An antibody against this site on a DUF1413 domain-containing protein from Bacillota has to cope with a chemically mixed surface. Acidic side chains line its helices and loops, with a lysine, a glutamine and some nonpolar and aromatic groups among them. Covering the nonpolar parts takes water away from their polar neighbours, which then need new partners.

The target sequence was: MTTWRFDLNDEYSRKLEEAAAVRRLSVPDYIRYKLFGEMTIFSVDEVIKRIQAGDFEGREFTIPDVFSDEEWSHISKGSAGVLGKNFNAYIMEHPSLGIRFIADKTIKRRAVYTYIIN

The starting design, an antibody Fv, was: VH: EVQLVESGGGLVQPGGSLRLSCAASGFDFNKDRSHWVRQAPGKGLEWVASISGSGSSTSYADSVKGRFTISADTSKNTAYLQMNSLRAEDTAVYYCARLHRASSPYEEATFYWGQGTLVTVSS VL: DIQMTQSPSSLSASVGDRVTITCRASQSVWWSLAWYQQKPGKAPKLLIYSADDLASGVPSRFSGSRSGTDFTLTISSLQPEDFATYYCQQHKTRSWTFGQGTKVEIK

The predicted pose of the binder on its target:
């Protein structure tokens, strides 16, 4: 693991912090997003976090539904597939989450889930 | 803009009854659960009861089961807490609270709290 | 029931100090944990939701973190207005649970 270090003047430090805050990302995650096109928000943990904070209880939903149209527009097709595969595997190993895959059902060719609060 | 306003608190004798109201102003009362949380003088926060926006699902703390009843009137955007067989240990400020869950990715989830209403159970 | 064990119960610190408050859940609440600040005579004020998301209008000196069932609220540089009692709260279930509270006193 390599640590990189650079200095920003006060103006650019504030701009960076503000830009990261608008997207609800840490500064390092925002930098990764902007430099590599890799949205760290496209992770299993972030999907779970958004499901728990969102209005998904008792509803059918797909992974794109937990992101804004602008956010989802930044994911590659390959990364979307990897996210879906990893999310599905994770929730099957963690049934206490209350997130369930609905077999044999799709919405716009996406896997469908439900969320139940106990 | 969501606001929660509690009312109905006051002084009551042990064994008495009191009904609290939580009037919500804002959108979609049916979407989110209403909660009652109380705080005895000098003590921490204690969850009391909750009800789904539709009124179909209720939950109670063990300390109040059988004595308190939570209900909702969706036409008035109001949740109620009927408190019966009151005891001195029920003396507290009663807060109404709601977790506003995001209806879309463009919203942020947050918690709304009322200002509280004081219930004093004393002879 | 999910128990929330908060520590310490109280602390004294000077302006400018880094303050850390911890909260442990008896079982996983995943990301469904909030932090509140409460001043005497006032309703609780939300600081952090979803374990690490800063609520609107809350100063950036406040932050939250999660490691499994362990949660931390950090105040990076304590200010005089931060004198208050702090609570963690799980909202994974319909039956919320609060930590016992941490009273922060300014030396």
């Amino acid at each position: 693991m390599t640590t990189w270090r650079f200095d920003l003047n006060d103006e650019y430090s504030r701009k960076l912090e503000e830009a990261a805050a608008v997207r609800r990302l840490s500064v390092p995650d925002y930098i990764r997003y902007k430099l590599f096109g890799e949205m760290t928000i496209f992770s299993v943990d972030e999907v779970i976090k958004r499901i728990q904070a969102g209005d998904f209880e008792g509803r059918e939903f797909t992974i794109p539904d937990v992101f804004s149209d602008e956010e989802w527009s930044h994911i590659s097709k390959g990364s979307a597939g990897v996210l879906g595969k990893n999310f599905n595997a994770y929730i099957m190993e963690h049934p206490s989450l209350g997130i369930r895959f609905i077999a044999d059902k799709t919405i716009k060719r996406r896997a469908v889930y439900t969320y139940i609060i106990n | 803009e969501v606001q929660l306003v509690e009312s109905g608190g006051g002084l009551v004798q042990p064994g008495g009854s009191l009904r609290l109201s939580c009037a919500a102003s804002g959108f979609d009362f049916n979407k989110d659960r209403s909660h009652w949380v109380r705080q005895a003088p000098g003590k921490g926060l204690e969850w009391v009861a909750s009800i789904s926006g539709s009124g179909s699902s209720t939950s109670y703390a063990d300390s109040v089961k059988g004595r308190f009843t939570i209900s909702a009137d969706t036409s008035k955007n109001t949740a109620y807490l009927q408190m019966n067989s009151l005891r001195a240990e029920d003396t507290a400020v009663y807060y109404c609270a709601r977790l506003h869950r995001a209806s879309s990715p463009y919203e942020e989830a947050t918690f709304y709290w009322g200002q509280g209403t004081l219930v004093t159970v004393s002879s | 029931d999910i128990q929330m064990t908060q520590s310490p119960s109280s602390l004294s610190a000077s302006v400018g100090d880094r303050v850390t408050i911890t909260c442990r859940a008896s079982q996983s609440v995943w990301w469904s944990l909030a932090w509140y600040q409460q001043k005497p005579g006032k309703a609780p004020k939300l600081l952090i939701y979803s374990a690490d998301d800063l609520a609107s209008g809350v100063p950036s000196r406040f932050s939250g973190s999660r490691s499994g069932t362990d949660f931390t609220l950090t105040i990076s540089s304590l200010q005089p207005e931060d004198f208050a009692t702090y609570y963690c709260q799980q909202h994974k279930t319909r039956s919320w649970t609060f930590g016992q509270g941490t009273k922060v006193e300014i030396k």

All structures and outcomes here were computed predictions, and none was tested by experiment. HC and LC mark the binder's heavy and light chain residues, and residues without a prefix belong to the target. Numbering runs sequentially along each chain and follows no antibody scheme.

In the starting model, CDR-H3 ran past Ala53 and Asp55 and reached the stretch from Val66 to Asp69. The CDR-L1 tryptophans lay against the target's helices, the CDR-L2 aspartates paired with Lys49, and CDR-L3 met the C-terminus.

The first trial put methionine in place of HC Pro105 and threonine in place of LC Trp30. The variant was predicted to bind far worse than the starting design. The proline, in CDR-H3, had rested against Val66, Phe67 and Ser68, while the tryptophan, in CDR-L1, had covered Tyr90, His94 and Leu97. No reliable binding position emerged, so there were no new contacts to read. Methionine loosens a backbone that proline restrains, and threonine offers much less surface than an indole ring, so either could have been responsible.

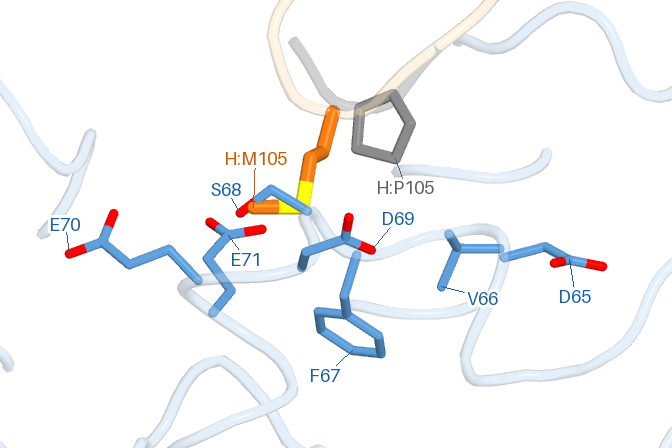
Methionine (orange) in place of HC Pro105 (gray), overlaid on the earlier pose, with target residues Asp65 to Glu71 in blue. Each close-up shows one of several predicted models, with close polar atoms joined by dashes; the text goes by what most predictions agree on, which may be fewer bonds.

Valine in place of HC Ala102, together with leucine in place of LC Asp53, was predicted to bind much more weakly than the start. The alanine in CDR-H3 had made backbone-to-backbone hydrogen bonds with Ala53 and Asp55, and the aspartate in CDR-L2 had formed salt bridges with Arg24 and Lys49. The variant could not be placed with confidence. A branched side chain may have hindered the close approach of the backbones, or leucine may have suited its charged surroundings poorly.

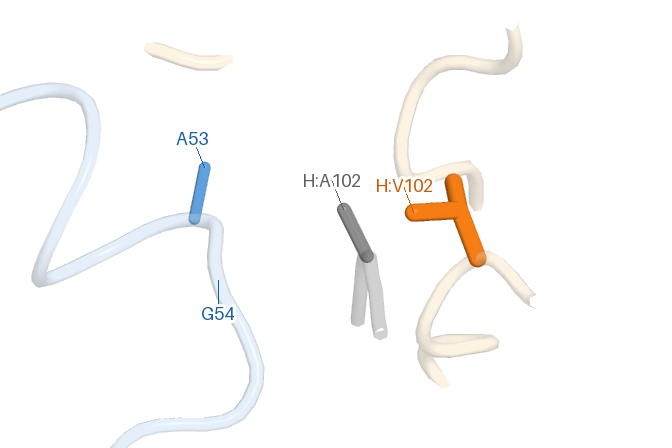
Valine in place of HC Ala102, overlaid on the earlier pose beside target Ala53 and Gly54.

With alanine in place of LC Ser32, the design was predicted to bind better than the start. This CDR-L1 serine had hydrogen-bonded to Gln52, and the alanine did so through its backbone, suggesting that the hydroxyl was dispensable. Nearby, LC Trp30 lost its contact with Tyr90. Having less polar surface to strip of water may have helped, although the contacts did not explain the gain. This variant became the best design so far.

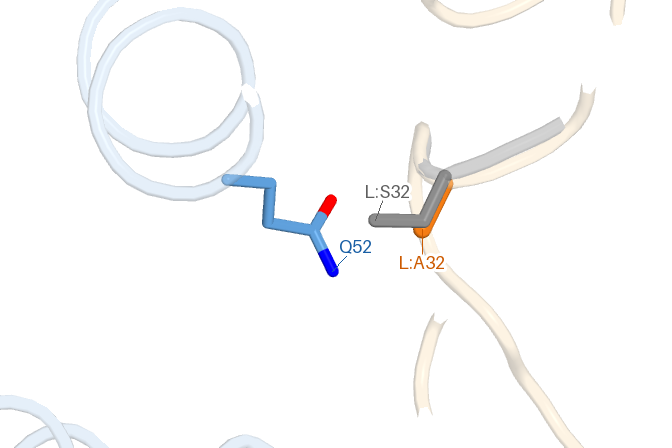
Alanine in place of LC Ser32, with target Gln52.

The next trial added asparagine in place of LC Trp31 and glutamine in place of LC Asp53, and predicted binding fell far below that of the best design so far. The CDR-L1 tryptophan had spread across Asp45, Ile48 and Lys49, hydrogen-bonding to the Asp45 backbone and, through its own backbone, to Gln52. The aspartate had paired with Lys49. The new complex was too uncertain to interpret, but asparagine cannot cover a helix face as an indole does, and glutamine carries no charge. Either loss could have mattered.

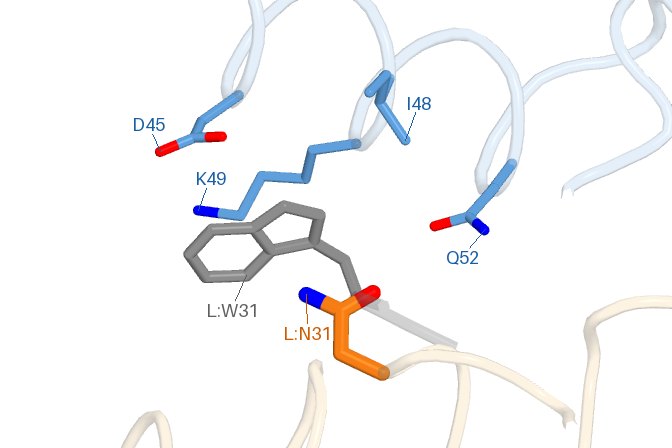
Asparagine in place of LC Trp31, with target Asp45, Ile48, Lys49 and Gln52.

Leucine in place of HC Ala102 and tryptophan in place of HC Ala109 gave a variant predicted to bind far worse than the best design so far. Both CDR-H3 alanines had sat close to Ala53, the first through backbone hydrogen bonding and the second through packing. No dependable arrangement was found for the larger residues. Crowding was a plausible cause, though the trial could not show at which position.

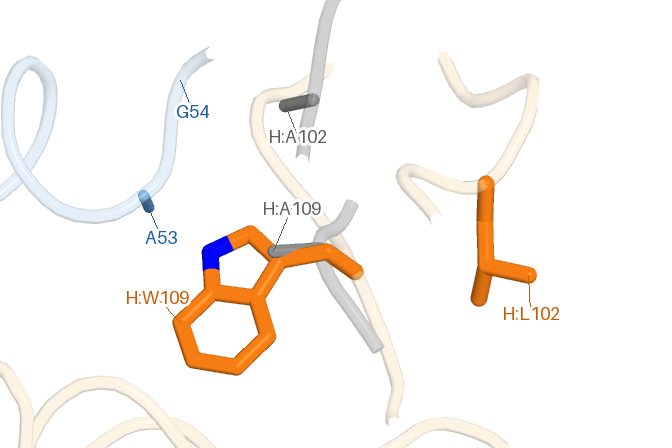
Tryptophan in place of HC Ala109 and leucine in place of HC Ala102, overlaid on the earlier pose near target Ala53 and Gly54.

In CDR-L3, serines went in place of LC Thr93 and LC Arg94, and the result was predicted to bind much more weakly. The threonine had only grazed Ile117 and Asn118. The arginine had lain against both, hydrogen-bonded to their backbones and formed a salt bridge with Glu57. The variant's position on the target was unresolved. Since serine has neither arginine's reach nor its charge, that mutation seemed the likelier cause, but it was not tested alone.

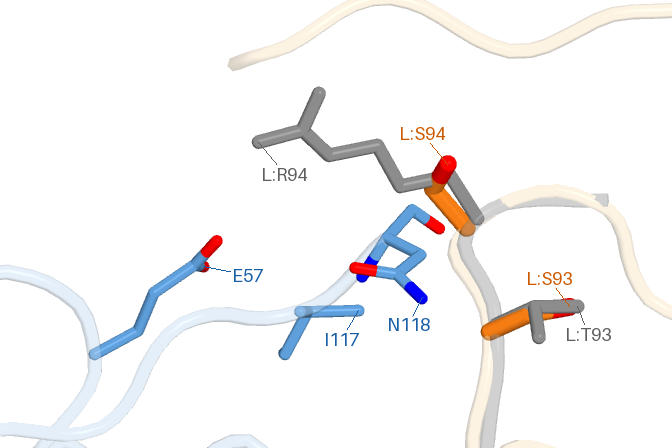
Serines in place of LC Arg94 and LC Thr93, overlaid on the earlier pose with target Glu57, Ile117 and Asn118.

Aspartate in place of HC Ser103 was then combined with asparagine in place of LC Asp53. This pair was predicted to bind far worse than the best design so far. The CDR-H3 serine had been at the fringe of Asp55, and LC Asp53 had been bridged to Lys49. With no trustworthy complex to inspect, one reasonable inference was repulsion between the new carboxylate and Asp55, although the light chain mutation may also have contributed.

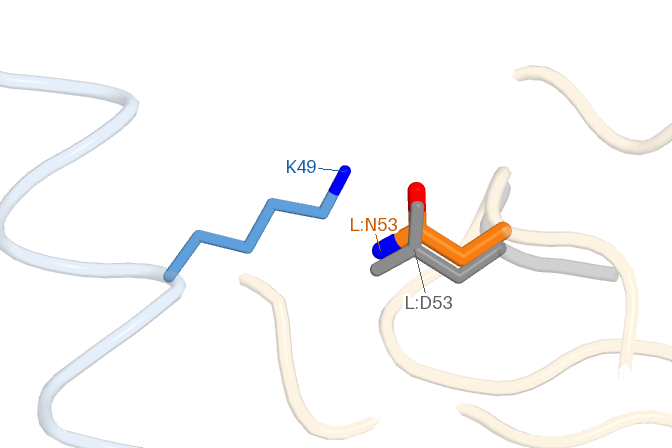
Asparagine in place of LC Asp53, overlaid on the earlier pose next to target Lys49.

A variant with leucine in place of HC Tyr106 and glutamine in place of LC Trp31 was predicted to bind far more weakly. The CDR-H3 tyrosine had leaned on Ser68, whereas the tryptophan had engaged Asp45, Ile48, Lys49 and Gln52. The Fv found no convincing position. A smaller amide at LC position 31 had again accompanied a large loss, which suggested a need for the broad ring, though each time another mutation was present.

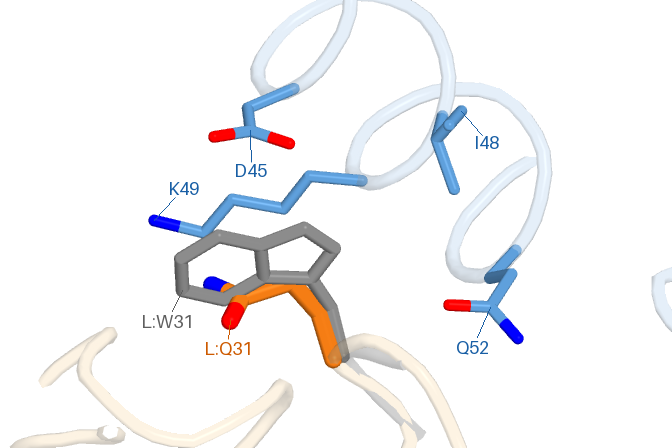
Glutamine in place of LC Trp31, overlaid on the earlier pose with target Asp45, Ile48, Lys49 and Gln52.

Lysine in place of HC Glu108 produced a design predicted to bind more tightly than the best design so far. This CDR-H3 glutamate had paired with Arg24 in the starting model but by now had no persistent partner, and the lysine found none either. Elsewhere, HC Arg101 gained a hydrogen bond to the Gln52 backbone and lost its salt bridge with Glu57, while LC Trp30 regained Tyr90. The benefit appeared indirect, perhaps because a more positive loop suited the acidic surface. The lysine was carried forward alongside LC Ala32.

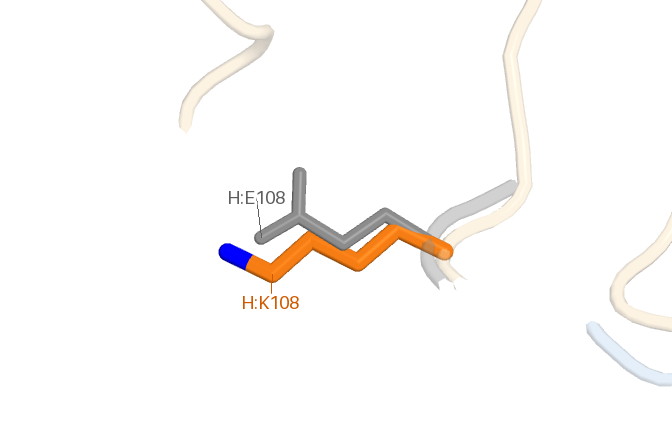
Lysine in place of HC Glu108, with no target residue near enough to be drawn.

Serine in place of HC Tyr106 and glycine in place of LC Ala55 left predicted binding about the same. The tyrosine's contact with Ser68 disappeared and the serine made no lasting substitute, while the CDR-L2 position had no regular partner before or after. The tyrosine ring therefore seemed to contribute little, which pointed further toward LC Trp31 as the source of the loss when those two were changed together. Neither mutation was kept.

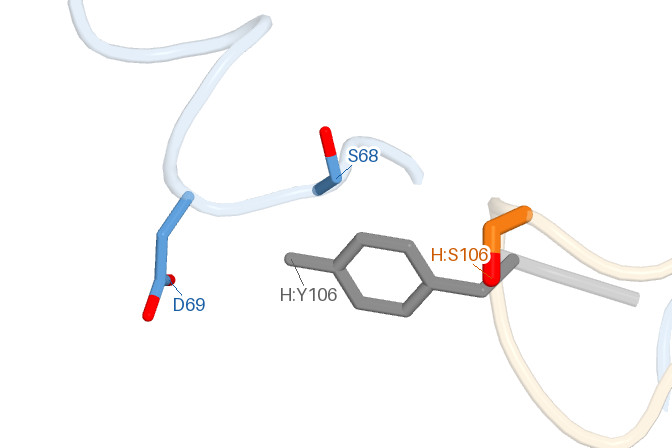
Serine in place of HC Tyr106, with target Ser68 and Asp69.

With tyrosine in place of LC Ser50 and alanine in place of LC Asp52, the Fv was predicted to bind far worse than the best design so far. Both CDR-L2 residues had engaged Lys49, the serine by close contact and the aspartate by a salt bridge. The new contacts could not be established. Tyrosine may have been too bulky for the space, or the target's lysine may have needed the opposing charge that alanine removed.

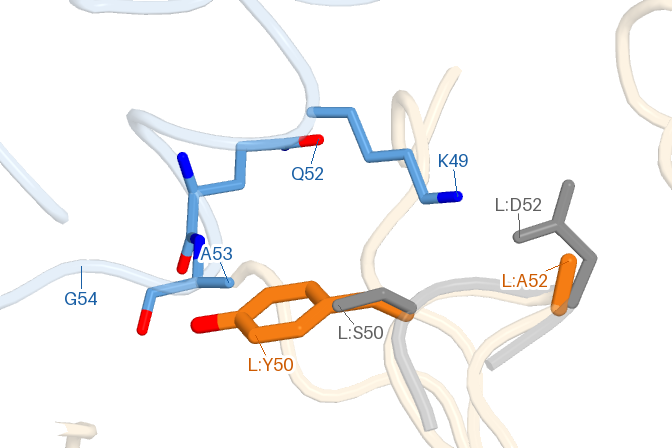
Tyrosine in place of LC Ser50 and alanine in place of LC Asp52, overlaid on the earlier pose with target Lys49, Gln52, Ala53 and Gly54.

Glutamate in place of HC Ala102 came next, with tryptophan in place of LC Asp52, and the prediction was for much weaker binding. The original residues had supplied the backbone hydrogen bonds to Ala53 and Asp55 and a salt bridge to Lys49. The variant had no well-defined binding mode. Glutamate would bring bulk and negative charge near Asp55, while tryptophan would replace a charged partner of Lys49 with a large neutral ring. The two effects could not be separated.

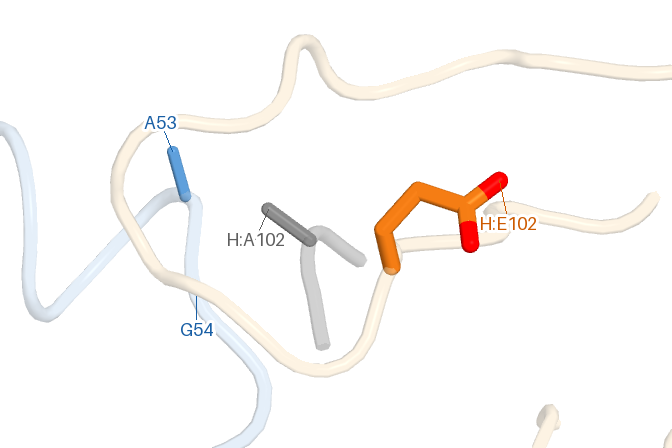
Glutamate in place of HC Ala102, overlaid on the earlier pose beside target Ala53 and Gly54.

Another trial put lysine in place of HC Ser103 and threonine in place of LC Asp53. The design was predicted to bind better than the best design so far. Where the serine had merely brushed Asp55, the lysine lay against it and formed a salt bridge. The threonine gave up the aspartate's bridge and hardly reached Lys49, which still had LC Asp52 as a partner. The new charge pair was an attractive explanation, consistent with the loss seen with aspartate at HC position 103, but neither mutation was isolated. Both were carried forward.

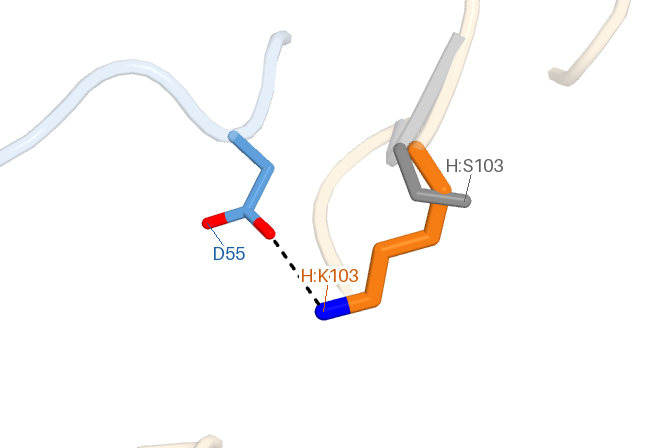
Lysine in place of HC Ser103, with target Asp55.

Leucine in place of LC Thr53, on its own, was predicted to bind far more weakly than the best design so far. The threonine had made only marginal contact with Lys49 and the variant could not be positioned reliably, so the contacts did not explain the size of the loss. A larger, wholly nonpolar side chain may have been unwelcome beside that charged group. Leucine here might also have accounted for the earlier loss when it accompanied valine in place of HC Ala102.

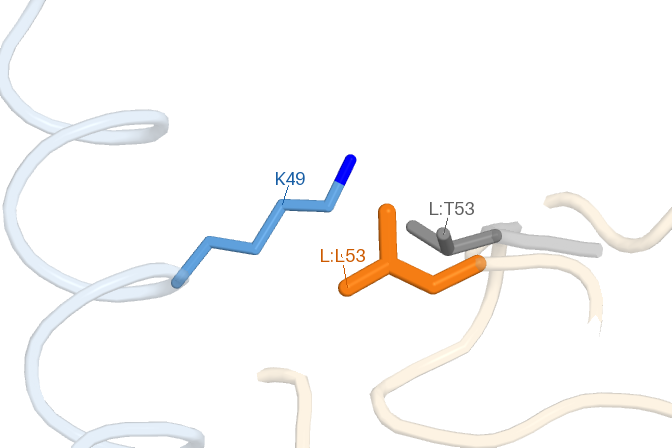
Leucine in place of LC Thr53, overlaid on the earlier pose next to target Lys49.

The best design overall carried lysines in place of HC Ser103 and HC Glu108, alanine in place of LC Ser32 and threonine in place of LC Asp53. It was predicted to bind far better than the start, with a confidently modelled interface.

Its sequence was: VH: EVQLVESGGGLVQPGGSLRLSCAASGFDFNKDRSHWVRQAPGKGLEWVASISGSGSSTSYADSVKGRFTISADTSKNTAYLQMNSLRAEDTAVYYCARLHRAKSPYEKATFYWGQGTLVTVSS VL: DIQMTQSPSSLSASVGDRVTITCRASQSVWWALAWYQQKPGKAPKLLIYSADTLASGVPSRFSGSRSGTDFTLTISSLQPEDFATYYCQQHKTRSWTFGQGTKVEIK

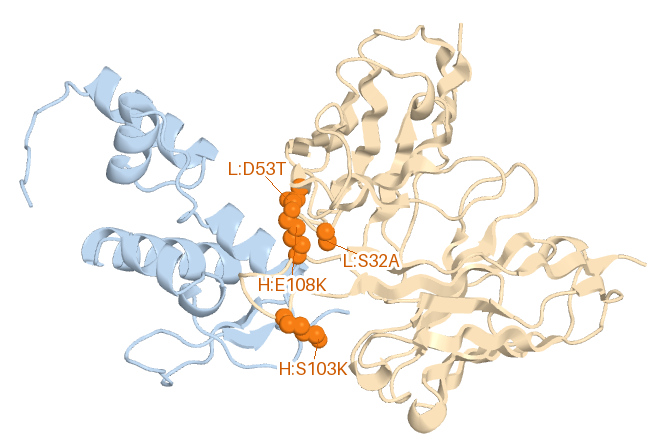
The whole final complex, with the target in pale blue, the binder in pale orange and the side chains that differ from the start as orange spheres.

The predictions favored a binder that met the target's acidic loop with positive charge: HC Lys31, HC Arg101 and HC Lys103 around Asp55, and LC Arg94 at Glu57 and the C-terminus, with HC Lys108 apparently helping indirectly. They favored broad aromatic rings on the helices, with LC Trp30 against Tyr90, His94 and Leu97, and LC Trp31 across Asp45, Ile48 and Lys49. Small residues suited the places where the backbone did the bonding, HC Ala102 at Ala53 and Asp55 and LC Ala32 at Gln52. Lys49 was served by the small LC Ser50 and the acidic LC Asp52. HC Pro105 stayed against Val66 to Ser68, whereas the neighbouring HC Tyr106 appeared replaceable.

The clearest thing to avoid was leucine at LC position 53, where aspartate and threonine were both accommodated. On the less certain evidence of paired mutations, the predictions also disfavored shrinking the CDR-L1 tryptophans, adding bulk near Ala53, placing acids beside Asp55, and removing the charge of LC Asp52 or LC Arg94.